Redesigning an antibody against a Marinimicrobia carrier domain

The target was a carrier domain-containing protein from Candidatus Marinimicrobia, possibly just one domain of it.

Target sequence: MNVLEFIQNMLNDIFPEGEYDGSATFQDLIDGDIDELTLTHFLYAIELEYKVNLPETLTDNPDMVLNDFAKEVEKLSPSDDPMFRYNLLKTVSDEIAACYFDEDFTEE

Starting Fv (chains H: and L:, each numbered sequentially; unprefixed residues are the target's): VH: EVQLVESGGGLVQPKGSLKLSCATSGFFFIMRAMHWVRQAPGKDLEWVARIADDFFGYATYYAASVKDRITISRDDSQSMLYLEMNSLRSEDTAMYYCVREHLIKGERWLDFWGQGTTLTVSS VL: EIQMTQTTSSLSASLGDRVTISCRASQDISNYLNWYQQQPDGAVKLLIYYASNLHSGVPSRFSGSGSGTDYSLTITNLEQEDIATYFCQQSRRMPWTFGGGTKLEIK

The two are predicted to dock like this:
């Protein structure tokens, strides 16, 4: 599955009523009710699938067009290191858990 | 189309062990928290366990009735959910459902259910 | 742990009827109340989430209402396919807990 197809299939899973194609921007996704954490979650899934670290120049650009984003991801060199750690979540996992789970999901 | 297919149920003696599996397809498993819910014959539905996805650190949560006897786990490369059960008791006899959690943060419901697999613990 | 009570375990009604199924929580659950339909073969699907929101693909004859500790599921214009057991479930606090179910039968 090429990168653009992967992205479109994820968007259809998340927003089955939405019709996003390769001309959509990251800002169009946010305007379409995808909050910034959901977008970060989406970008993390791409890092997992393709075993890449996404540079901030690709992820911190609200005008980034999905087709162009997909082409840039295809240029990245996948890691073959079995201990590979993904850039987007190196420092965020504990903070995300604290923000998105209230005390009801946490064991005391 | 979304599919959740449980397997691995059967007849087990008390204090035995069993591992249930759930094969998933038609959605992005790597972005979903997953649950096991069970129903003993003629009884209420009972939530059993939850596992978050990798984004949320694979955090696990267990019902008090099963804590320390049950392990929920997942294999994202195969889109599989598991429930390993040890020290089985007669009260663990039930239909076990693989269940998908809704994706969006702050929204808390179980939006897709498998058909279930039956575990029977003999006396 | 929050207890969910459905005092009516079985309900008989005629095709075309309006029925209401009640659910009570042991403490305030702030509309974190969901309704599920279980078919006679055991298949389960989501009907209503967050007390009153209709899940995609569910017929509009289903509706949910309530707040605080008291919630209801209403089915209007009953059809044969509505023969099922209906469960409420709170998702305010882990462990998520279910009501005992209300089995709907046609007279």
């Amino acid at each position: 599955m090429n990168v653009l197809e992967f992205i479109q299939n994820m968007l259809n899973d998340i927003f089955p009523e939405g019709e996003y194609d390769g001309s959509a921007t990251f800002q169009d996704l946010i305007d379409g009710d995808i909050d910034e954490l959901t977008l970060t979650h989406f970008l993390y899934a791409i890092e997992l699938e393709y075993k890449v670290n996404l540079p901030e120049t690709l992820t911190d650009n609200p005008d980034m067009v999905l087709n162009d984003f997909a082409k840039e991801v295809e240029k990245l060199s996948p890691s073959d290191d079995p201990m590979f750690r993904y850039n987007l979540l190196k420092t965020v996992s504990d903070e995300i858990a604290a923000c998105y789970f209230d005390e009801d999901f946490t064991e005391e | 189309e979304v599919q959740l297919v449980e397997s691995g149920g059967g007849l087990v003696q008390p204090k035995g062990s069993l591992k249930l599996s759930c094969a998933t397809s038609g959605f992005f498993f790597i972005m979903r928290a997953m649950h096991w819910v069970r129903q003993a014959p003629g009884k209420d539905l009972e939530w059993v366990a939850r596992i978050a996805d990798d984004f949320f650190g694979y955090a696990t949560y267990y019902a008090a009735s099963v804590k320390d006897r049950i392990t929920i786990s997942r294999d994202d490369s195969q889109s599989m959910l598991y429930l390993e059960m040890n020290s089985l008791r007669s009260e663990d006899t039930a239909m076990y459902y693989c269940v998908r959690e809704h994706l969006i943060k702050g929204e808390r419901w179980l939006d897709f259910w498998g058909q279930g697999t039956t575990l029977t613990v003999s006396s | 742990e929050i207890q969910m009570t459905q005092t009516t375990s079985s309900l008989s009604a005629s095709l075309g009827d309006r029925v209401t199924i009640s659910c009570r929580a042991s403490q305030d659950i702030s509309n974190y109340l969901n309704w599920y339909q279980q078919q006679p073969d055991g298949a389960v699907k989501l009907l209503i989430y967050y007390a009153s929101n209709l899940h995609s693909g569910v017929p509009s004859r289903f509706s949910g209402s309530g707040s605080g500790t008291d919630y209801s599921l209403t089915i209007t214009n009953l059809e044969q396919e509505d023969i099922a057991t209906y469960f409420c479930q709170q998702s305010r606090r882990m462990p998520w807990t279910f009501g005992g179910g209300t089995k709907l039968e046609i007279k």

All structures and outcomes here were computed predictions, and none was confirmed by experiment.

Step 1. Valine went in place of H:Phe28, which lay against Phe6, Asn9, Met10 and Asp13, and asparagine in place of H:Lys105, which touched Tyr100. The predicted effect was beneficial, and the pair became the reference. The binder shifted: valine kept the first three contacts, asparagine met Asp35, and H:Asp54 reached Leu48. A compact hydrophobic group apparently sufficed at H:28.

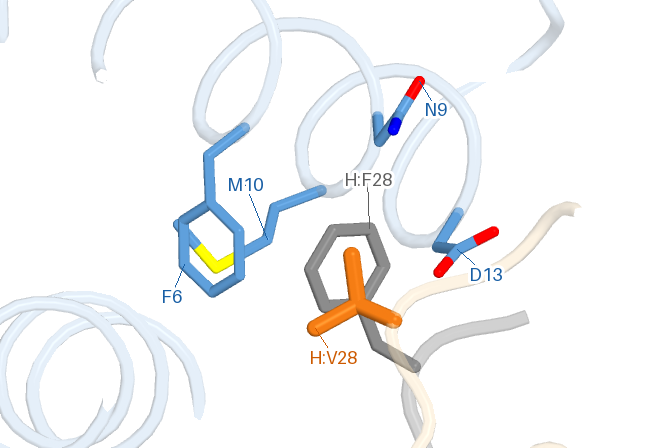
Valine in place of H:Phe28 beside Phe6, Asn9, Met10 and Asp13, with the old side chain gray, the new one orange and target residues blue. Here and below, any dashes link polar atoms that lie close in one sampled model; the text counts only contacts that most of the models share.

Step 2. This step tried tyrosine in place of H:Arg100, which had no stable contact, and histidine in place of L:Arg92, which touched Thr106. Predicted affinity decreased, so the reference stood. The binder moved, tyrosine only grazed Asp13, and histidine found no partner. Removing two positive charges may have suited this acidic target poorly.

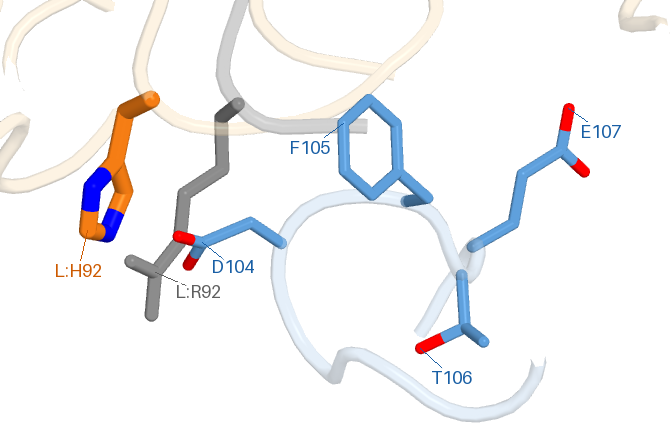
Histidine in place of L:Arg92, with Asp104, Phe105, Thr106 and Glu107.

Step 3. Proline went in place of H:Phe55, which nestled among Leu37, Thr40, His41, Tyr44 and Leu89, and asparagine in place of L:Ser91, which had no lasting contact. The modelled result was a large loss of binding, and both were dropped. No reliable complex emerged. Proline removes the aromatic ring and constrains the backbone, making it the likelier culprit.

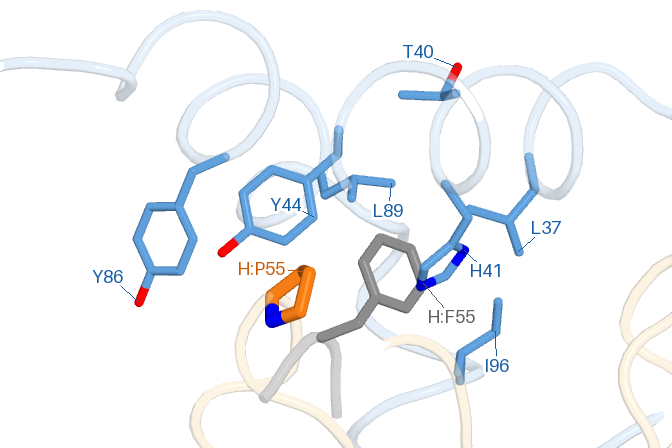
Proline in place of H:Phe55, with Leu37, Thr40, His41, Tyr44 and Leu89.

Step 4. Next came glutamate in place of H:Ala59 and lysine in place of H:Glu107, neither in steady contact with the target. The prediction put this variant ahead, and it became the reference. The new residues made no steady contacts either, leaving the gain without a direct explanation. As the binder shifted, H:Arg32 hydrogen-bonded to the Asp13 backbone, H:His102 met Ile14 and H:Tyr61 met Phe105.

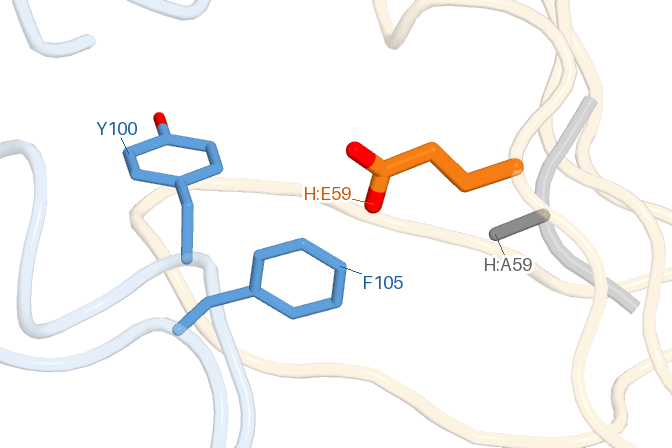
Glutamate in place of H:Ala59, with Tyr100 and Phe105.

Step 5. Isoleucine went in place of H:Arg50 and alanine back in place of H:Glu59; neither old residue held the target. The computed binding call was a gain, and both were kept. In a shifted complex, isoleucine and H:Ala52 leaned on Tyr100, alanine 59 of the same chain brushed it, and H:Phe55 and H:Phe56 reached Ile96. Nonpolar side chains probably suited this hydrophobic patch better than charged ones.

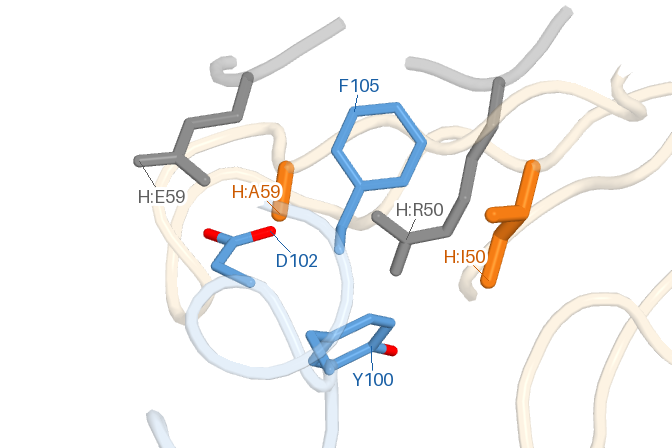
Isoleucine in place of H:Arg50 and alanine in place of H:Glu59, with Tyr100, Asp102 and Phe105.

Step 6. This step put tyrosine in place of H:Met31, which touched Met10, His41 and Ala45, and threonine in place of H:Phe55, with its broad contacts around His41 and Tyr44. The predicted effect was severely detrimental, and neither was kept. The binder could not be placed with confidence. Tyrosine may have crowded its site, while threonine was probably too small and polar for the other.

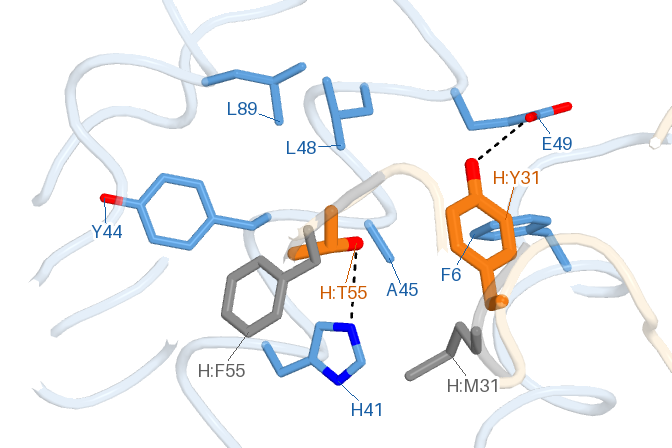
Threonine in place of H:Phe55 and tyrosine in place of H:Met31, with Phe6, His41, Tyr44, Ala45 and Leu48.

Step 7. Alanine went in place of H:Val28, which contacted Phe6, Asn9, Met10 and Asp13, and tyrosine in place of L:Met94, which touched Phe101. Predicted affinity fell sharply, leaving the reference unchanged. Tyrosine still met Phe101, but alanine merely skimmed Phe6. A single methyl group was probably too little to cover that helix face.

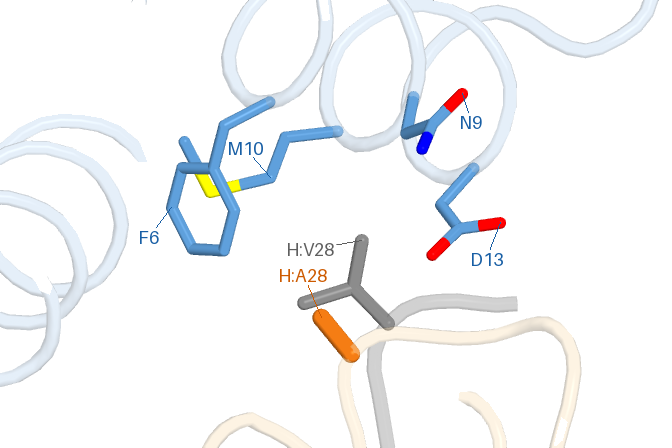
Alanine in place of H:Val28, with Phe6, Asn9, Met10 and Asp13.

Step 8. The replacements were alanine in place of H:Phe56, which touched Leu37, Ile96 and Tyr100, and tyrosine in place of H:Leu103, which had no firm contact. The modelled result was much weaker binding, and both were discarded. Alanine retained only Tyr100, while tyrosine grazed Leu37 and Thr38. Losing the ring that spanned three hydrophobic residues plausibly cost the most.

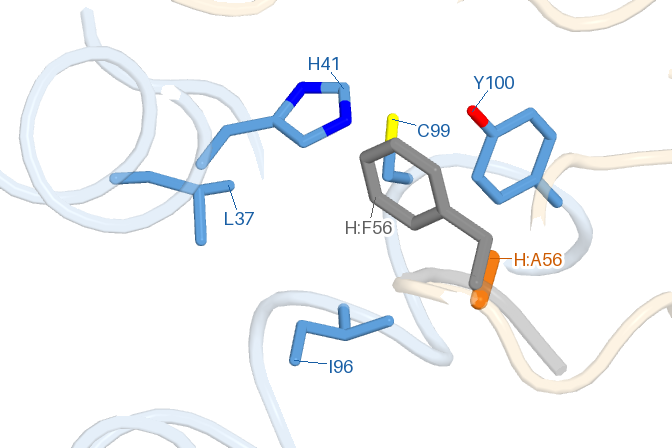
Alanine in place of H:Phe56, with Leu37, His41, Ile96 and Tyr100.

Step 9. Leucine went in place of H:Phe55, whose contacts ran from Leu37 and Tyr44 to Ile96, and tyrosine in place of H:Ile104, which brushed Ile14, Phe15 and Thr38. The variant was predicted far behind the reference and set aside. Tyrosine hydrogen-bonded to Asp33, but leucine lost Leu37, Thr40 and Ile96. Hydrophobicity alone seemed insufficient at H:55 without the ring's breadth.

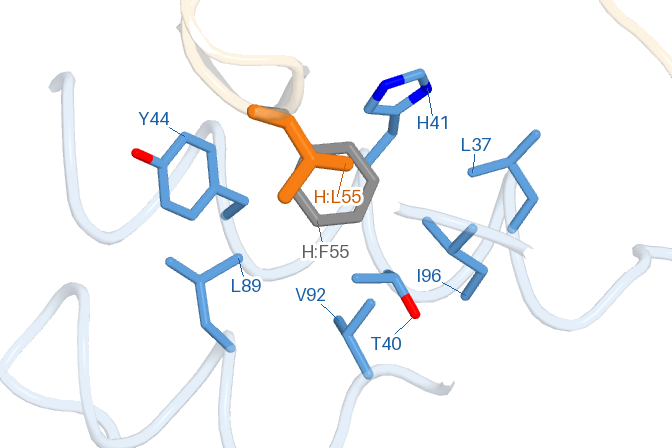
Leucine in place of H:Phe55, with Leu37, Thr40, His41, Tyr44, Leu89 and Ile96.

Step 10. This step tried leucine in place of H:Met31, which lay on Met10, His41 and Ala45, and lysine in place of H:His102, which lay on Ile14. The computed binding call was a heavy loss, so the reference stayed. Leucine touched only Ala45, lysine barely reached Asp13, and H:Val28 and H:Arg32 lost hydrogen bonds to Asp13. Either replacement could have loosened this region.

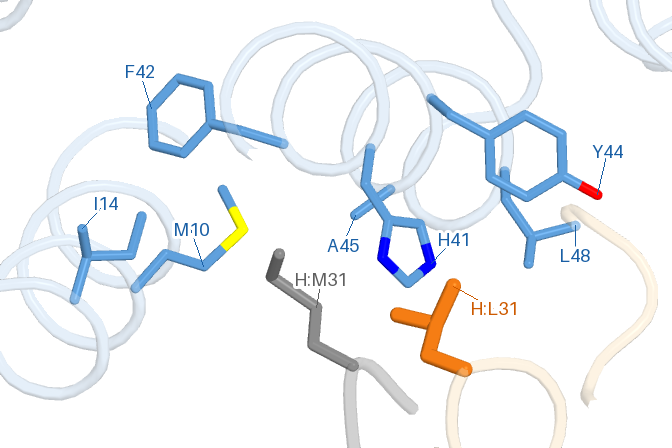
Leucine in place of H:Met31, with Met10, Ile14, His41, Phe42 and Ala45.

Step 11. Tyrosine went in place of H:Ala33, which skimmed Tyr100, and phenylalanine in place of L:Met94, which rested on Phe101. The predicted effect was strongly detrimental, and neither was retained. The binder moved, and the new rings only grazed His41 and Asp104, respectively. Their bulk may have pushed it out of register.

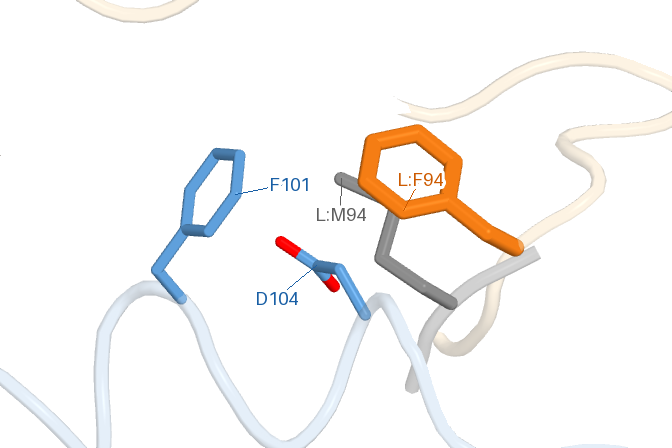
Phenylalanine in place of L:Met94, with Phe101 and Asp104.

Step 12. Next were valine in place of H:Ala59, which brushed Tyr100, and threonine in place of L:Ser56, which hydrogen-bonded to Glu17. Predicted affinity was roughly maintained, and the reference was kept. Valine touched Ala97, Tyr100 and Phe101, and threonine preserved the hydrogen bond. Both conservative changes seemed tolerated, though the added contact brought no clear benefit.

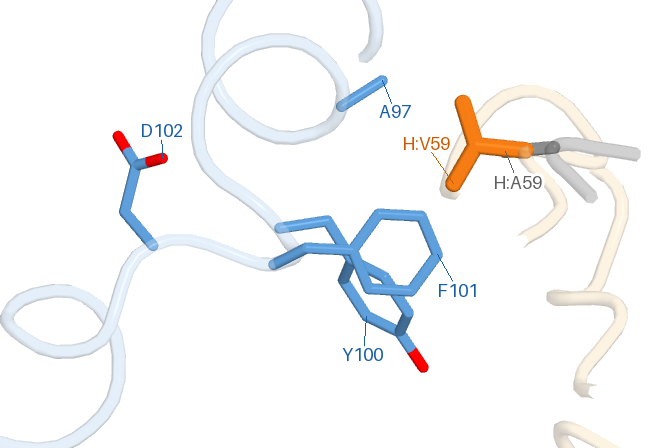
Valine in place of H:Ala59, with Ala97, Tyr100 and Phe101.

Step 13. Glutamate went in place of H:Asp54, which hydrogen-bonded to Tyr44 and touched Leu48, and isoleucine in place of H:Arg108, which lay against Tyr100. The modelled result was a steep drop in binding, and both were dropped. No dependable binding arrangement was found. The longer acid may have misplaced the hydrogen bond, or the acidic target may have favored arginine's charge.

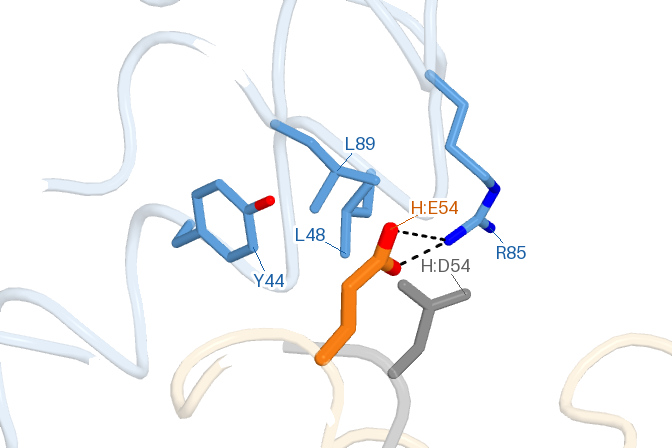
Glutamate in place of H:Asp54, with Tyr44, Leu48, Arg85 and Leu89.

Step 14. This step put leucine in place of H:Phe56, which spanned Leu37, Ile96 and Tyr100, and asparagine in place of L:Ser56, the partner of Glu17. The prediction left it far behind the reference, which stood. Leucine traded Leu37 for Ala97, and asparagine lost Glu17. As in step 8, a smaller side chain at H:56 had less reach, though the lost hydrogen bond may also have mattered.

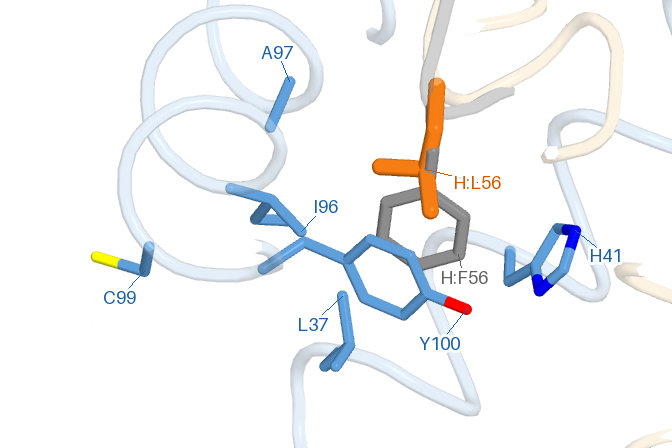
Leucine in place of H:Phe56, with Leu37, Ile96, Ala97 and Tyr100.

Step 15. Leucine again went in place of H:Met31, on Met10, His41 and Ala45, now with lysine in place of H:Asn105, which hydrogen-bonded to the backbones of Asp33 and Asp35. The computed binding call was a gain, making this the reference. Leucine settled among Met10, Ile14, His41 and Phe42, lysine lay against both aspartates, and H:Arg32 and H:Arg100 formed salt bridges with Asp13. Hydrophobic fit and complementary charge may both have helped. The contrast with step 10 suggested that the loss there involved replacing H:His102.

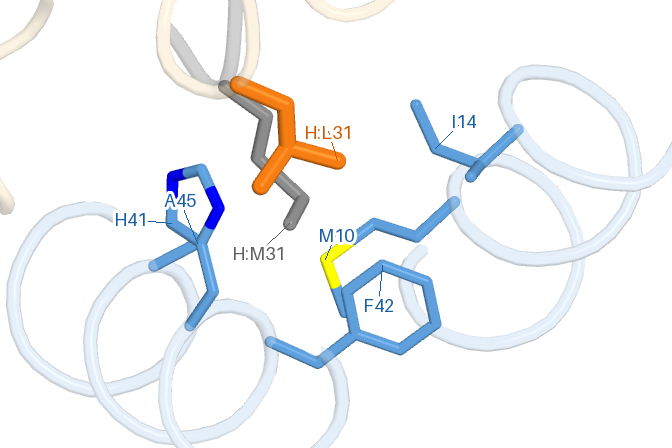
Leucine in place of H:Met31, with Met10, Ile14, His41, Phe42 and Ala45.

Step 16. Histidine went in place of H:Leu31, seated among Met10, Ile14, His41 and Phe42, and methionine in place of H:Phe55, which touched Leu37, Thr40, His41, Tyr44 and Ser93. The predicted effect was highly detrimental, and neither was adopted. No trustworthy complex resulted. A polar ring probably suited the first site poorly, and a flexible chain may not have filled the second.

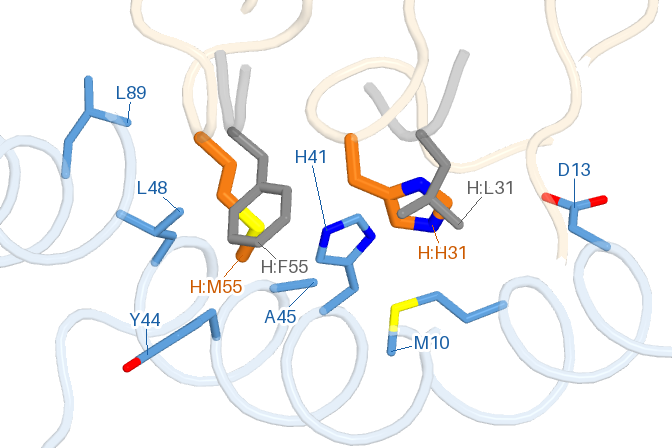
Methionine in place of H:Phe55 and histidine in place of H:Leu31, with Met10, His41, Tyr44 and Leu89.

The best design came from step 15, with a confidently modelled interface and predicted binding far better than the start. It differed by H:Val28, H:Leu31, H:Ile50 and H:Lys107, as H:Ala59 and H:Lys105 had reverted.

Final sequence: VH: EVQLVESGGGLVQPKGSLKLSCATSGFVFILRAMHWVRQAPGKDLEWVAIIADDFFGYATYYAASVKDRITISRDDSQSMLYLEMNSLRSEDTAMYYCVREHLIKGKRWLDFWGQGTTLTVSS VL: EIQMTQTTSSLSASLGDRVTISCRASQDISNYLNWYQQQPDGAVKLLIYYASNLHSGVPSRFSGSGSGTDYSLTITNLEQEDIATYFCQQSRRMPWTFGGGTKLEIK

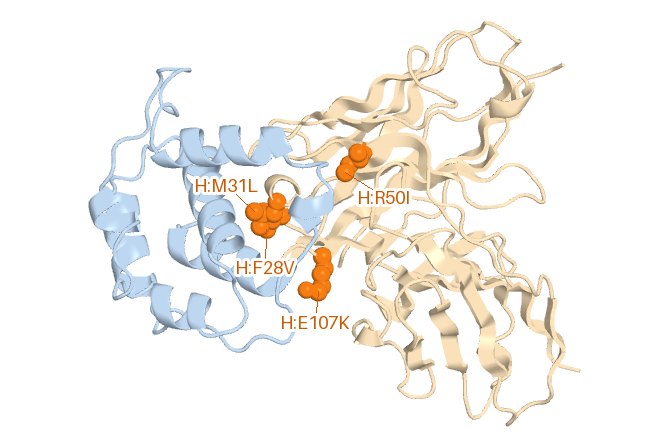
The final complex, with the target pale blue, the binder pale orange and side chains differing from the start as orange spheres.

Because replacements came in pairs, lessons about single positions remained inferences. The predictions favored a hydrophobic center: phenylalanine at H:55 against Leu37, Thr40, His41 and Tyr44, and another at H:56 against Ile96 and Tyr100. Medium-sized aliphatic residues suited the flanks, with valine at H:28 on Phe6 and Met10, leucine at H:31 by Ile14 and Phe42, and isoleucine at H:50 and methionine at L:94 on Phe101.

Around that center, they favored a short acid at H:54 for Tyr44, histidine at H:102 on Ile14, and arginine at H:108 on Tyr100. Positive side chains matched the acidic rim: H:Arg32 and H:Arg100 at Asp13, H:Lys105 by Asp33 and Asp35, and L:Arg92 and L:Arg93 at Glu103. The predictions argued against replacing either phenylalanine, shrinking H:28 to alanine, putting rings at H:31, H:33 or L:94, or removing arginines that faced the target.